Target, a DUF4440 domain-containing protein from Pseudomonadota: MINMTDEQILTELKSREPIFHREEFGRKRHDFEAMMDEGFWEVGASGNIYTKDHVLDGLEERYSKSYEETWQNPRDFKCRQLSEDTFLLTYTLTQDKTRITRRSTIWKFYDGNWKIMYHQGTVVC

Starting binder, a nanobody (VHH) of 121 residues: QWQLVESGGGLVQAGGSLRLSCTASGFTFSISTMGWYRQTAGNEREWVAFISSVGITVYADSVEGRFTISRDNAKNTVYLQMNSLKPEDTAVYYCAAREYHDSPGYVDRYWGQGTPVTVSS

Structure prediction before any mutation:
């Protein structure tokens, strides 16, 4: 049972987006794995499917090197409760002035912790 | 191995027009943002124009209304139509590409070798 208001839940989830691009939540493989549900997976803007292990391998490689973040102005957040402990978060993201995407993430609350279950990005035409 | 090959630069009189082309290979053009930078001696490269994979365009204030960026995904080519050229448009023009990857989300940045443009008065 979640002892938080809708506004508090939205605030908590917004602070984590864009997921895996927030250094305050860590930069190591174990930090990313702690944020993920056991069954985490994602669909990219390409339509390709990526497993949890693939995403973890890629994140580990990305942060082993210098990397410049490109995201700006995450906005238009909407949070919809799907079950007692599961939430859909949607928002709009700009990258490098011109690339606009819609992001959908599904989050589950585990005993005081938020874990992402699913992420999908779609390029806005 | 990726490539960006610019063409179409040269010498032109003020008030004239020039069309730059940049042909890409070795990366996924259709999902990339393409664009142009320019550089004068002793200065940093300045952003000129970009076009997203879905055709959203953005221009630097100094060129808006005079330059038009376009792309042909079938030819893996981006164009910069430069009209009403001024001496201050004289620079080396660089093709740029930004290839966005899904997982994890990151961007690869590619640069052409540059094509000189000289606008004489």
């Amino acid at each position: 049972m979640i002892n938080m208001t809708d506004e508090q839940i939205l605030t908590e989830l917004k602070s984590r987006e864009p997921i895996f691009h927030r250094e305050e939540f860590g930069r190591k493989r174990h930090d990313f794995e702690a944020m993920m549900d056991e069954g985490f997976w994602e669909v990219g803007a390409s339509g390709n499917i990526y497993t949890k292990d693939h995403v973890l391998d890629g994140l580990e490689e990305r942060y082993s090197k210098s990397y410049e973040e490109t995201w700006q102005n995450p906005r238009d957040f909407k949070c919809r409760q799907l079950s007692e402990d599961t939430f859909l978060l949607t928002y709009t993201l700009t990258q490098d002035k011109t690339r606009i995407t819609r992001r959908s993430t599904i989050w589950k609350f585990y005993d005081g912790n938020w874990k992402i279950m699913y992420h999908q990005g779609t390029v806005v035409c | 191995q990726w490539q960006l090959v610019e063409s179409g630069g040269g010498l032109v009189q003020a008030g004239g027009s020039l069309r730059l082309s940049c042909t890409a290979s070795g990366f996924t053009f259709s999902i990339s943002t393409m664009g142009w930078y320019r550089q004068t001696a002793g200065n940093e490269r300045e952003w000129v124009a970009f076009i997203s994979s879905v055709g959203i365009t953005v221009y630097a204030d100094s060129v808006e209304g005079r330059f038009t960026i376009s792309r042909d995904n079938a030819k893996n080519t981006v164009y910069l139509q430069m009209n009403s050229l001024k001496p201050e448009d004289t620079a080396v023009y660089y093709c740029a590409a930004r290839e966005y990857h899904d997982s994890p989300g990151y961007v690869d940045r590619y640069w052409g070798q540059g094509t000189p443009v000289t606008v004489s008065s």

In the starting complex, the binder's CDR3 reaches across target Glu42, Gly44, Ser46 and Tyr50 and the target helix bearing Gly58, Leu59 and Arg62. A second target patch, Gln95 to Arg99, meets CDR3, CDR2 and framework Trp47. Residues are numbered sequentially along each chain, not by an antibody scheme. All structures and outcomes described here are computed predictions of the interface, not measurements.

## Design 1: S103F

Binder Ser103, in CDR3, hydrogen-bonds to target Glu42 and lies against target Tyr50. Judged against the starting design, S103F confers diminished predicted binding. The variant cannot be placed reliably on the target, so its contacts are unknown. Phenylalanine removes a hydroxyl suited to the acidic partner and may be too large for the space.

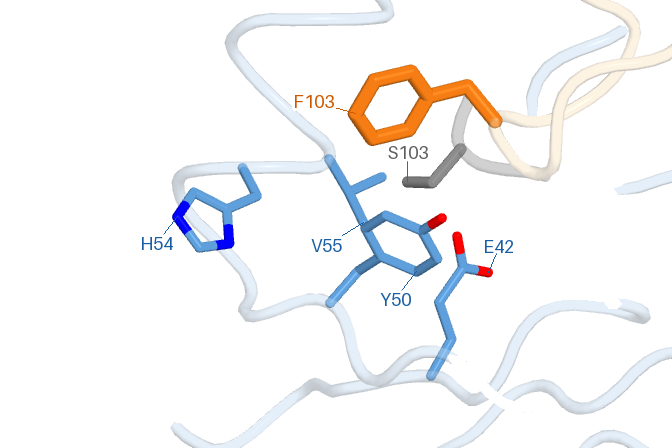
S103F near target Glu42, Tyr50, His54 and Val55, with the old side chain in gray, the new one in orange and target residues in blue. Here and below, any dashes link polar atoms that lie close in one sampled model; the text follows the consensus of the predictions, so the two can differ.

## Design 2: P104K

Pro104 in the binder's CDR3 rests on the target helix at Gly58, Leu59 and Arg62. Engagement of the target by the P104K variant is predicted to wane sharply. No dependable binding geometry emerges. Losing proline probably loosens the loop, and lysine brings a positive charge toward target Arg62.

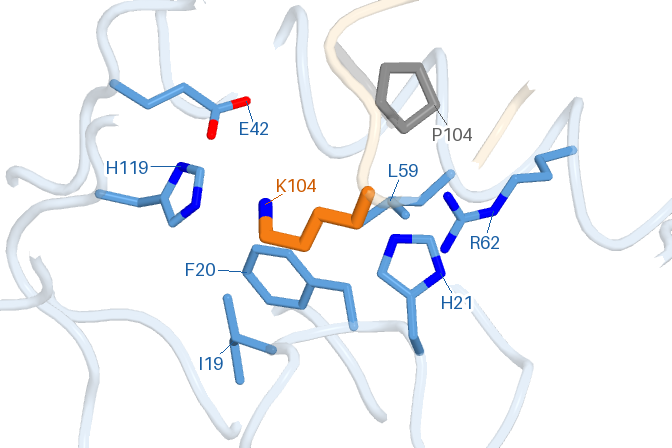
P104K, overlaid on the earlier pose, with target His21, Glu42, Leu59 and Arg62.

## Design 3: T33N

Binder Thr33, in CDR1, only grazes target Thr98. With T33N, predicted binding stays put, and the replacement is not kept. Asparagine makes the same marginal contact, suggesting that one small polar residue serves about as well as the other. Elsewhere, gains such as binder Pro104 meeting target Val55 accompany losses such as binder Val54 leaving target Val123 and Cys125.

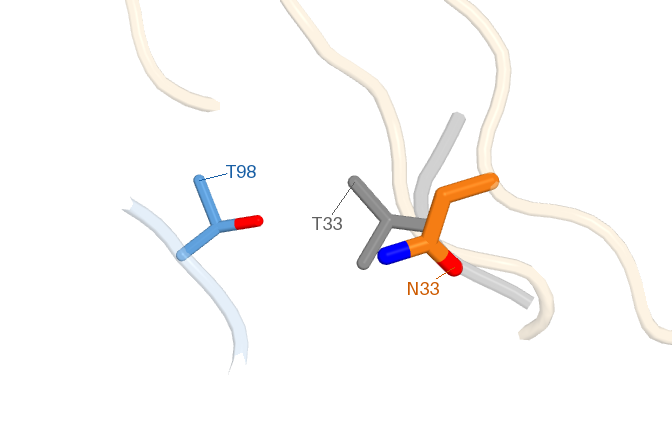
T33N beside target Thr98.

## Design 4: D102N/S103I

In CDR3, binder Asp102 contacts target Gly44 and hydrogen-bonds to target Ala45, Ser46 and Tyr50, while its neighbor Ser103 bonds to target Glu42. If D102N/S103I is tested, it should come out behind the starting design. The modelled complex is too uncertain to assign contacts. A bulky residue at binder position 103 may again be unfavorable, but the two replacements cannot be separated.

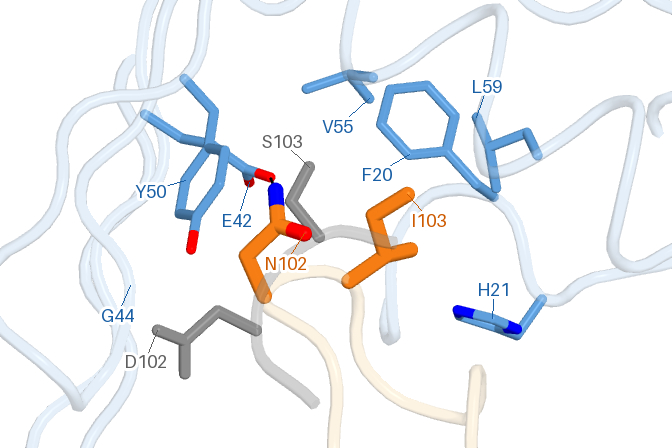
D102N/S103I with target Glu42, Gly44, Tyr50 and Val55.

## Design 5: S52Y

Consider S52Y, which replaces a CDR2 serine lying against target Thr98. Relative to the starting design, the predicted affinity is lowered. Where the tyrosine settles is unresolved. Serine already reaches the target, so a much larger side chain plausibly holds CDR2 away from this loop.

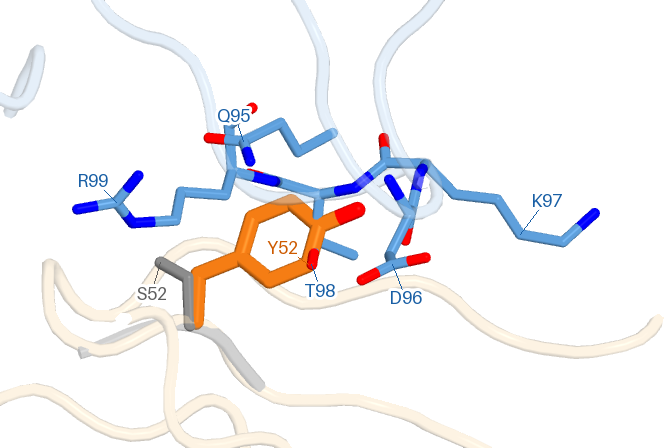
S52Y, superimposed on the earlier pose, beside target Gln95 to Arg99.

## Design 6: V58L

Binder Val58, also in CDR2, touches the same target Thr98. Compared with the starting design, V58L is expected to confer diminished binding. The prediction gives no trustworthy arrangement of the two chains. Leucine preserves hydrophobicity, which points to its extra length or different branching as the likely difficulty.

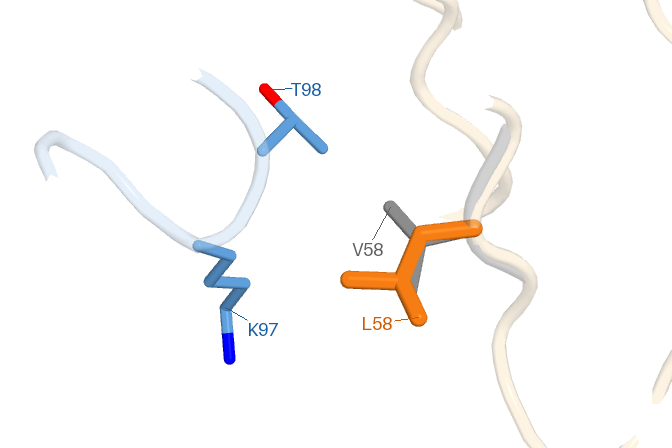
V58L, laid onto the earlier pose, with target Lys97 and Thr98.

## Design 7: D108N

Binder Asp108 belongs to CDR3 but has no consistent partner on the target. Modelled engagement by the D108N variant persists essentially unchanged. Asparagine likewise forms no lasting contact, so the charge here seems to matter little to the interface. The starting sequence remains the best design so far.

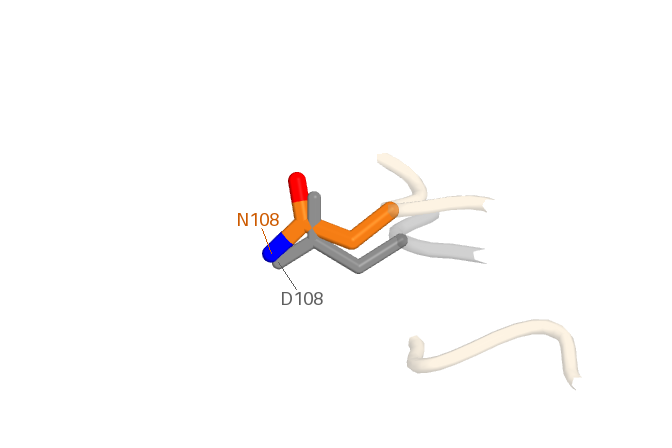
D108N, with no target residue near enough to be drawn.

## Design 8: Y106L

Tyr106 in the binder's CDR3 leans on target Tyr67. With Y106L, predicted binding goes up, and this becomes the best design so far.

Leucine keeps the contact with target Tyr67 and adds one with target Arg62. A compact aliphatic group may fit along the arginine's hydrocarbon stem better than a ring does. Binder Ser103 and Arg109 also gain packing against target Glu42 and Glu68, respectively, although binder Gly105 loses its backbone hydrogen bond to target Arg62 and binder Val54 leaves target Val123.

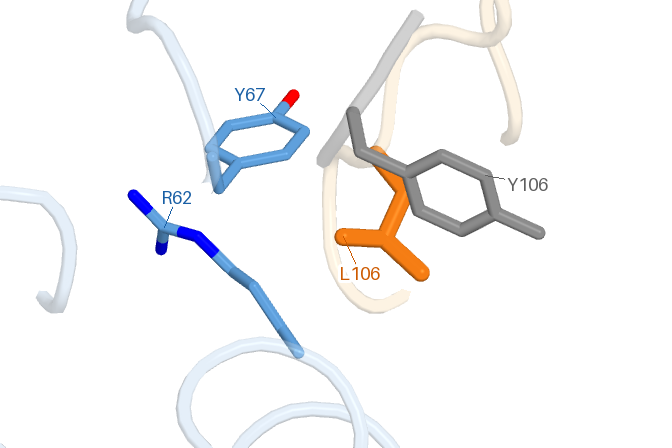
Y106L with target Arg62 and Tyr67.

## Design 9: Y100D

Binder Tyr100, in CDR3, lies across target Gln95, Asp96 and Arg99 and hydrogen-bonds to that aspartate. Y100D is predicted to come out far behind the best design so far. No well-defined complex is obtained. Aspartate gives up the broad aromatic surface and would put a negative charge near target Asp96, both probable costs.

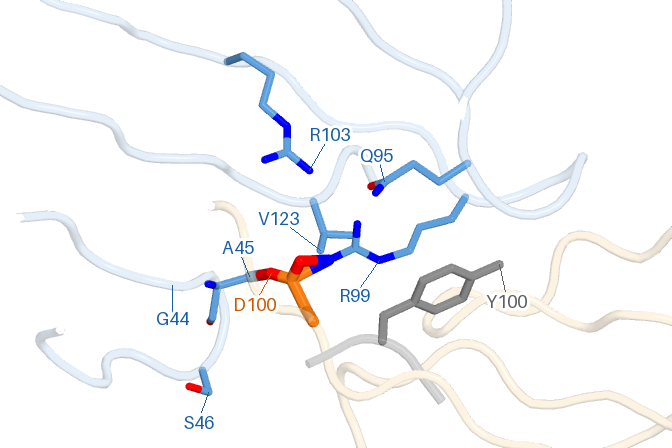
Y100D with target Ala45, Gln95, Arg99 and Arg103.

## Design 10: D102Y

Consider D102Y, which removes the CDR3 carboxylate from its polar contacts with target Ala45, Ser46 and Tyr50. Relative to the best design so far, computed affinity is lowered.

The binder shifts, and the new tyrosine lies against target Tyr50 and the target helix at His54, Val55 and Gly58. Binder Ile31, His101 and Pro104 gain contacts, but binder Ser103 loses its packing against target Glu42 and Tyr50. The ring appears to find room at its neighbor's expense.

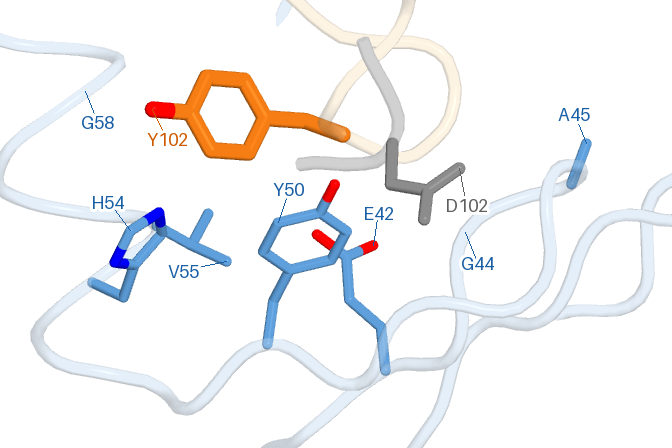
D102Y with target Glu42, Tyr50, His54, Val55 and Gly58.

## Design 11: D102A

D102A replaces the same binder aspartate, again removing the side chain that meets target Gly44 to Ser46 and Tyr50. Judged against the best design so far, it confers improved predicted binding and is carried forward with Y106L.

The pose shifts here too. Alanine nestles against target Glu42, Val43 and Tyr50, and its backbone hydrogen-bonds to target Arg103. Binder Ile31 reaches target Ser46, binder His101 meets target Tyr50, and binder Ser103 trades its hydrogen bond with target Glu42 for one with target His21. A small, uncharged residue can probably approach the target's Glu42 strand where aspartate would be repelled and tyrosine would not fit. This seems to outweigh the lost hydrogen bonds.

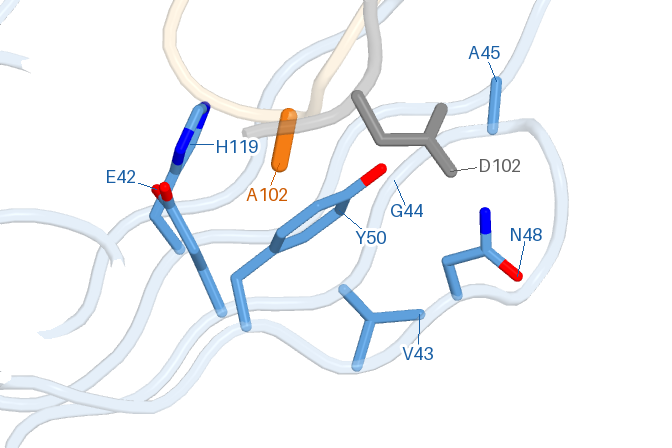
D102A with target Glu42, Val43, Gly44 and Tyr50.

## Design 12: Y100L

Binder Tyr100 still spans target Gln95, Asp96 and Arg99 in the shifted pose. Engagement by the Y100L variant is expected to wane greatly relative to the best design so far. Its contacts cannot be read with any assurance. Since leucine adds no charge, the result suggests that hydrophobicity alone cannot stand in for tyrosine's flat ring and hydroxyl.

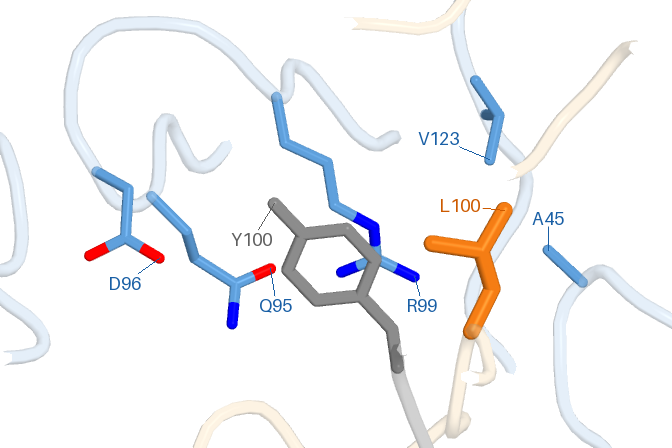
Y100L with target Gln95, Asp96, Arg99 and Val123.

## Design 13: Y100K

Y100K puts a flexible, positive side chain in place of the CDR3 tyrosine that hydrogen-bonds to target Asp96. Predicted binding goes down steeply from the best design so far. The binder's placement is uncertain. Lysine could in principle pair with the aspartate, but target Arg99 is also close. Acidic, aliphatic and basic replacements all fare poorly, so loss of the phenolic ring is the simplest shared explanation.

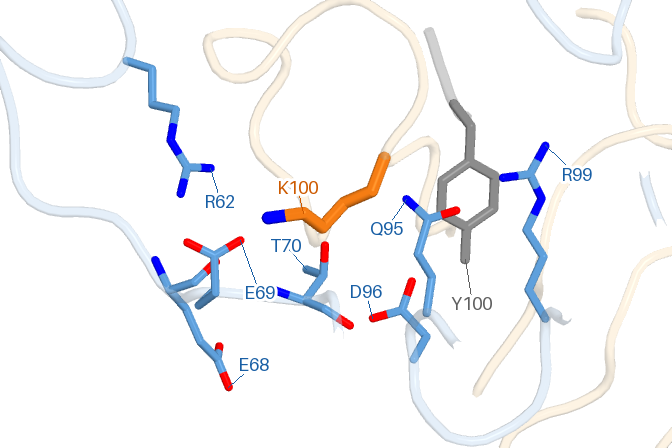
Y100K, overlaid on the earlier pose, with target Glu68, Gln95, Asp96 and Arg99.

## Design 14: S52Y

S52Y is now made alongside D102A/Y106L, where binder Ser52 still abuts target Thr98. If tested, this design should come out far behind the best design so far. Once more, no reliable complex is modelled. A loss in both backgrounds supports the inference that CDR2 has little room here, whichever way CDR3 sits.

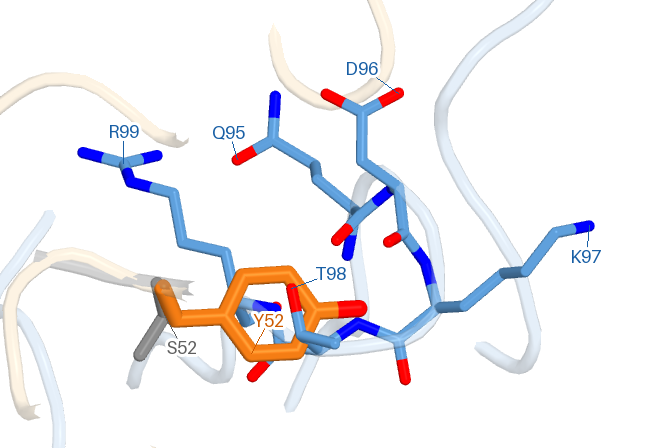
S52Y, superimposed on the earlier pose, with target Asp96, Lys97, Thr98 and Arg99.

## Design 15: F50R/V58N

Consider F50R/V58N in CDR2, where binder Phe50 contacts target Asp96 and binder Val58 contacts target Lys97 and Thr98. Relative to the best design so far, predicted affinity is greatly lowered.

Both new side chains merely skim the target loop, and the new arginine forms no salt bridge with target Asp96. Despite some gains elsewhere, binder Trp47 leaves target Lys97, binder Tyr100 loses its packing against target Asp96, and binder Ser103 loses its bond to target His21. Making this hydrophobic face polar may unseat the loop, though neither replacement can be blamed individually.

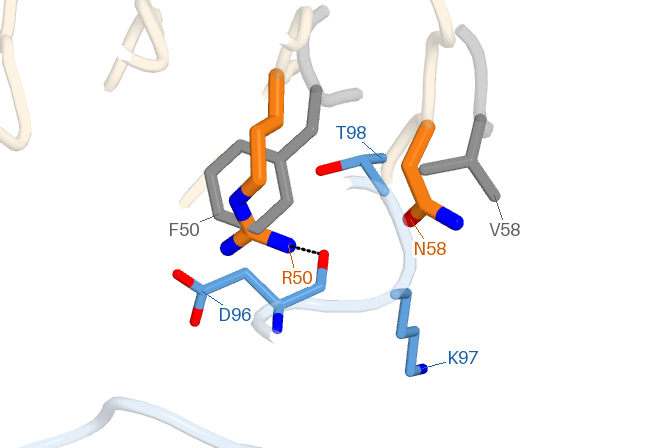
F50R/V58N with target Asp96, Lys97 and Thr98.

## Design 16: T33V/V58A

Binder Thr33 in CDR1 lightly brushes target Thr98 and Arg99, while binder Val58 in CDR2 sits against target Lys97 and Thr98. Judged against the best design so far, T33V/V58A confers improved modelled binding, and both replacements are kept.

The new valine packs against target Arg99, whereas the alanine makes only glancing contact. Binder Ile56 now reaches target Thr98, and binder Arg98 gains a salt bridge to target Glu68. Valine may suit the target arginine's aliphatic stem, and alanine may let the loop settle differently, but neither is examined alone.

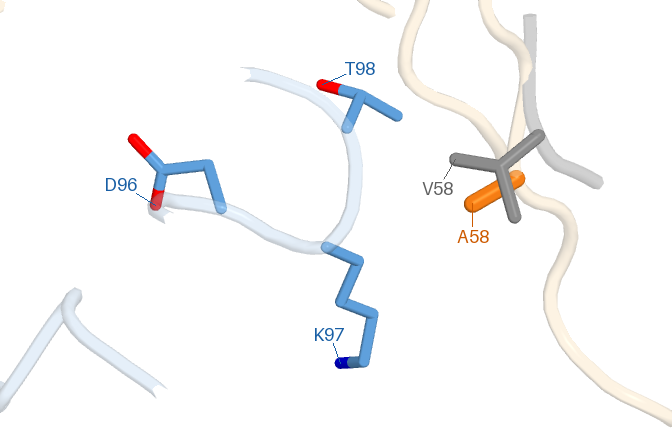
V58A with target Asp96, Lys97 and Thr98.

## Design 17: A58Y

Binder Ala58 scarcely reaches target Lys97 and Thr98. Engagement by the A58Y variant is predicted to wane markedly against the best design so far, so alanine stays.

Tyrosine does pack against both target residues. However, binder Trp47 loses target Lys97, binder Arg98 loses its packing against target Asp96, and binder Pro104 gives up a backbone bond to target Thr70 while gaining contact with target His119. As with leucine at this position, added bulk probably disturbs the surrounding fit.

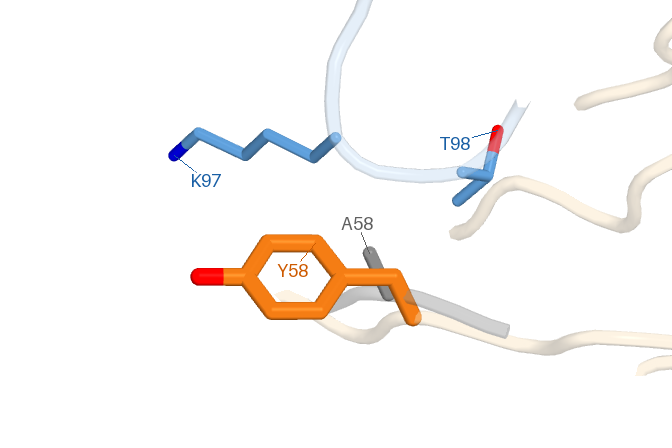
A58Y with target Lys97 and Thr98.

## Overall ranking and site preferences

The highest-ranked design carries T33V/V58A/D102A/Y106L. It is predicted to bind far better than the start, and its interface is modelled with confidence.

Final sequence: QWQLVESGGGLVQAGGSLRLSCTASGFTFSISVMGWYRQTAGNEREWVAFISSVGITAYADSVEGRFTISRDNAKNTVYLQMNSLKPEDTAVYYCAAREYHASPGLVDRYWGQGTPVTVSS

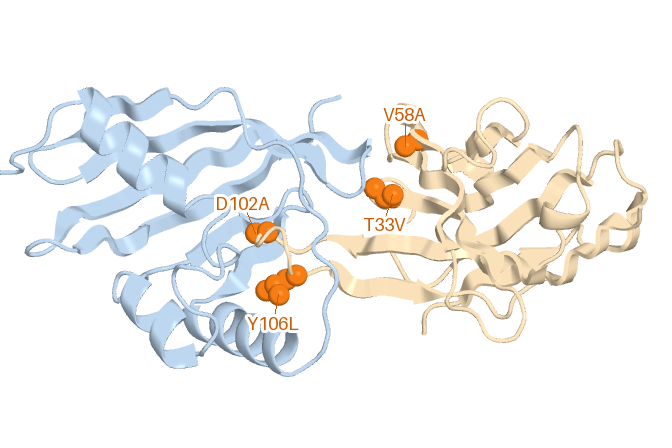
The whole final complex, with the target in pale blue, the binder in pale orange and the side chains of T33V/V58A/D102A/Y106L as orange spheres.

The predictions favor a binder whose CDR3 fits closely against the target's strands and helix. This calls for a small, neutral alanine at binder position 102, beside target Glu42, Val43 and Tyr50, followed by serine at 103. Binder Pro104 ends up among target Pro18, His21, Trp71 and Leu93, and binder Leu106 covers the target helix at Gly58, Leu59 and Arg62.

At the target's Gln95 to Arg99 patch, the predictions favor tyrosine at binder position 100, supported by a salt bridge from binder Arg98 to target Asp96. Around these, the favored binder face keeps aromatic Trp47 and Phe50 and small Ser52, and combines Val33 with Ala58.

In the binder, the predictions disfavor bulky side chains at 52, 58, 102 and 103, lysine in place of Pro104, loss of the Tyr100 ring, and the polar pair F50R/V58N. At this site, a side chain that lets its neighbors sit well appears to be worth more than one that only adds contacts of its own.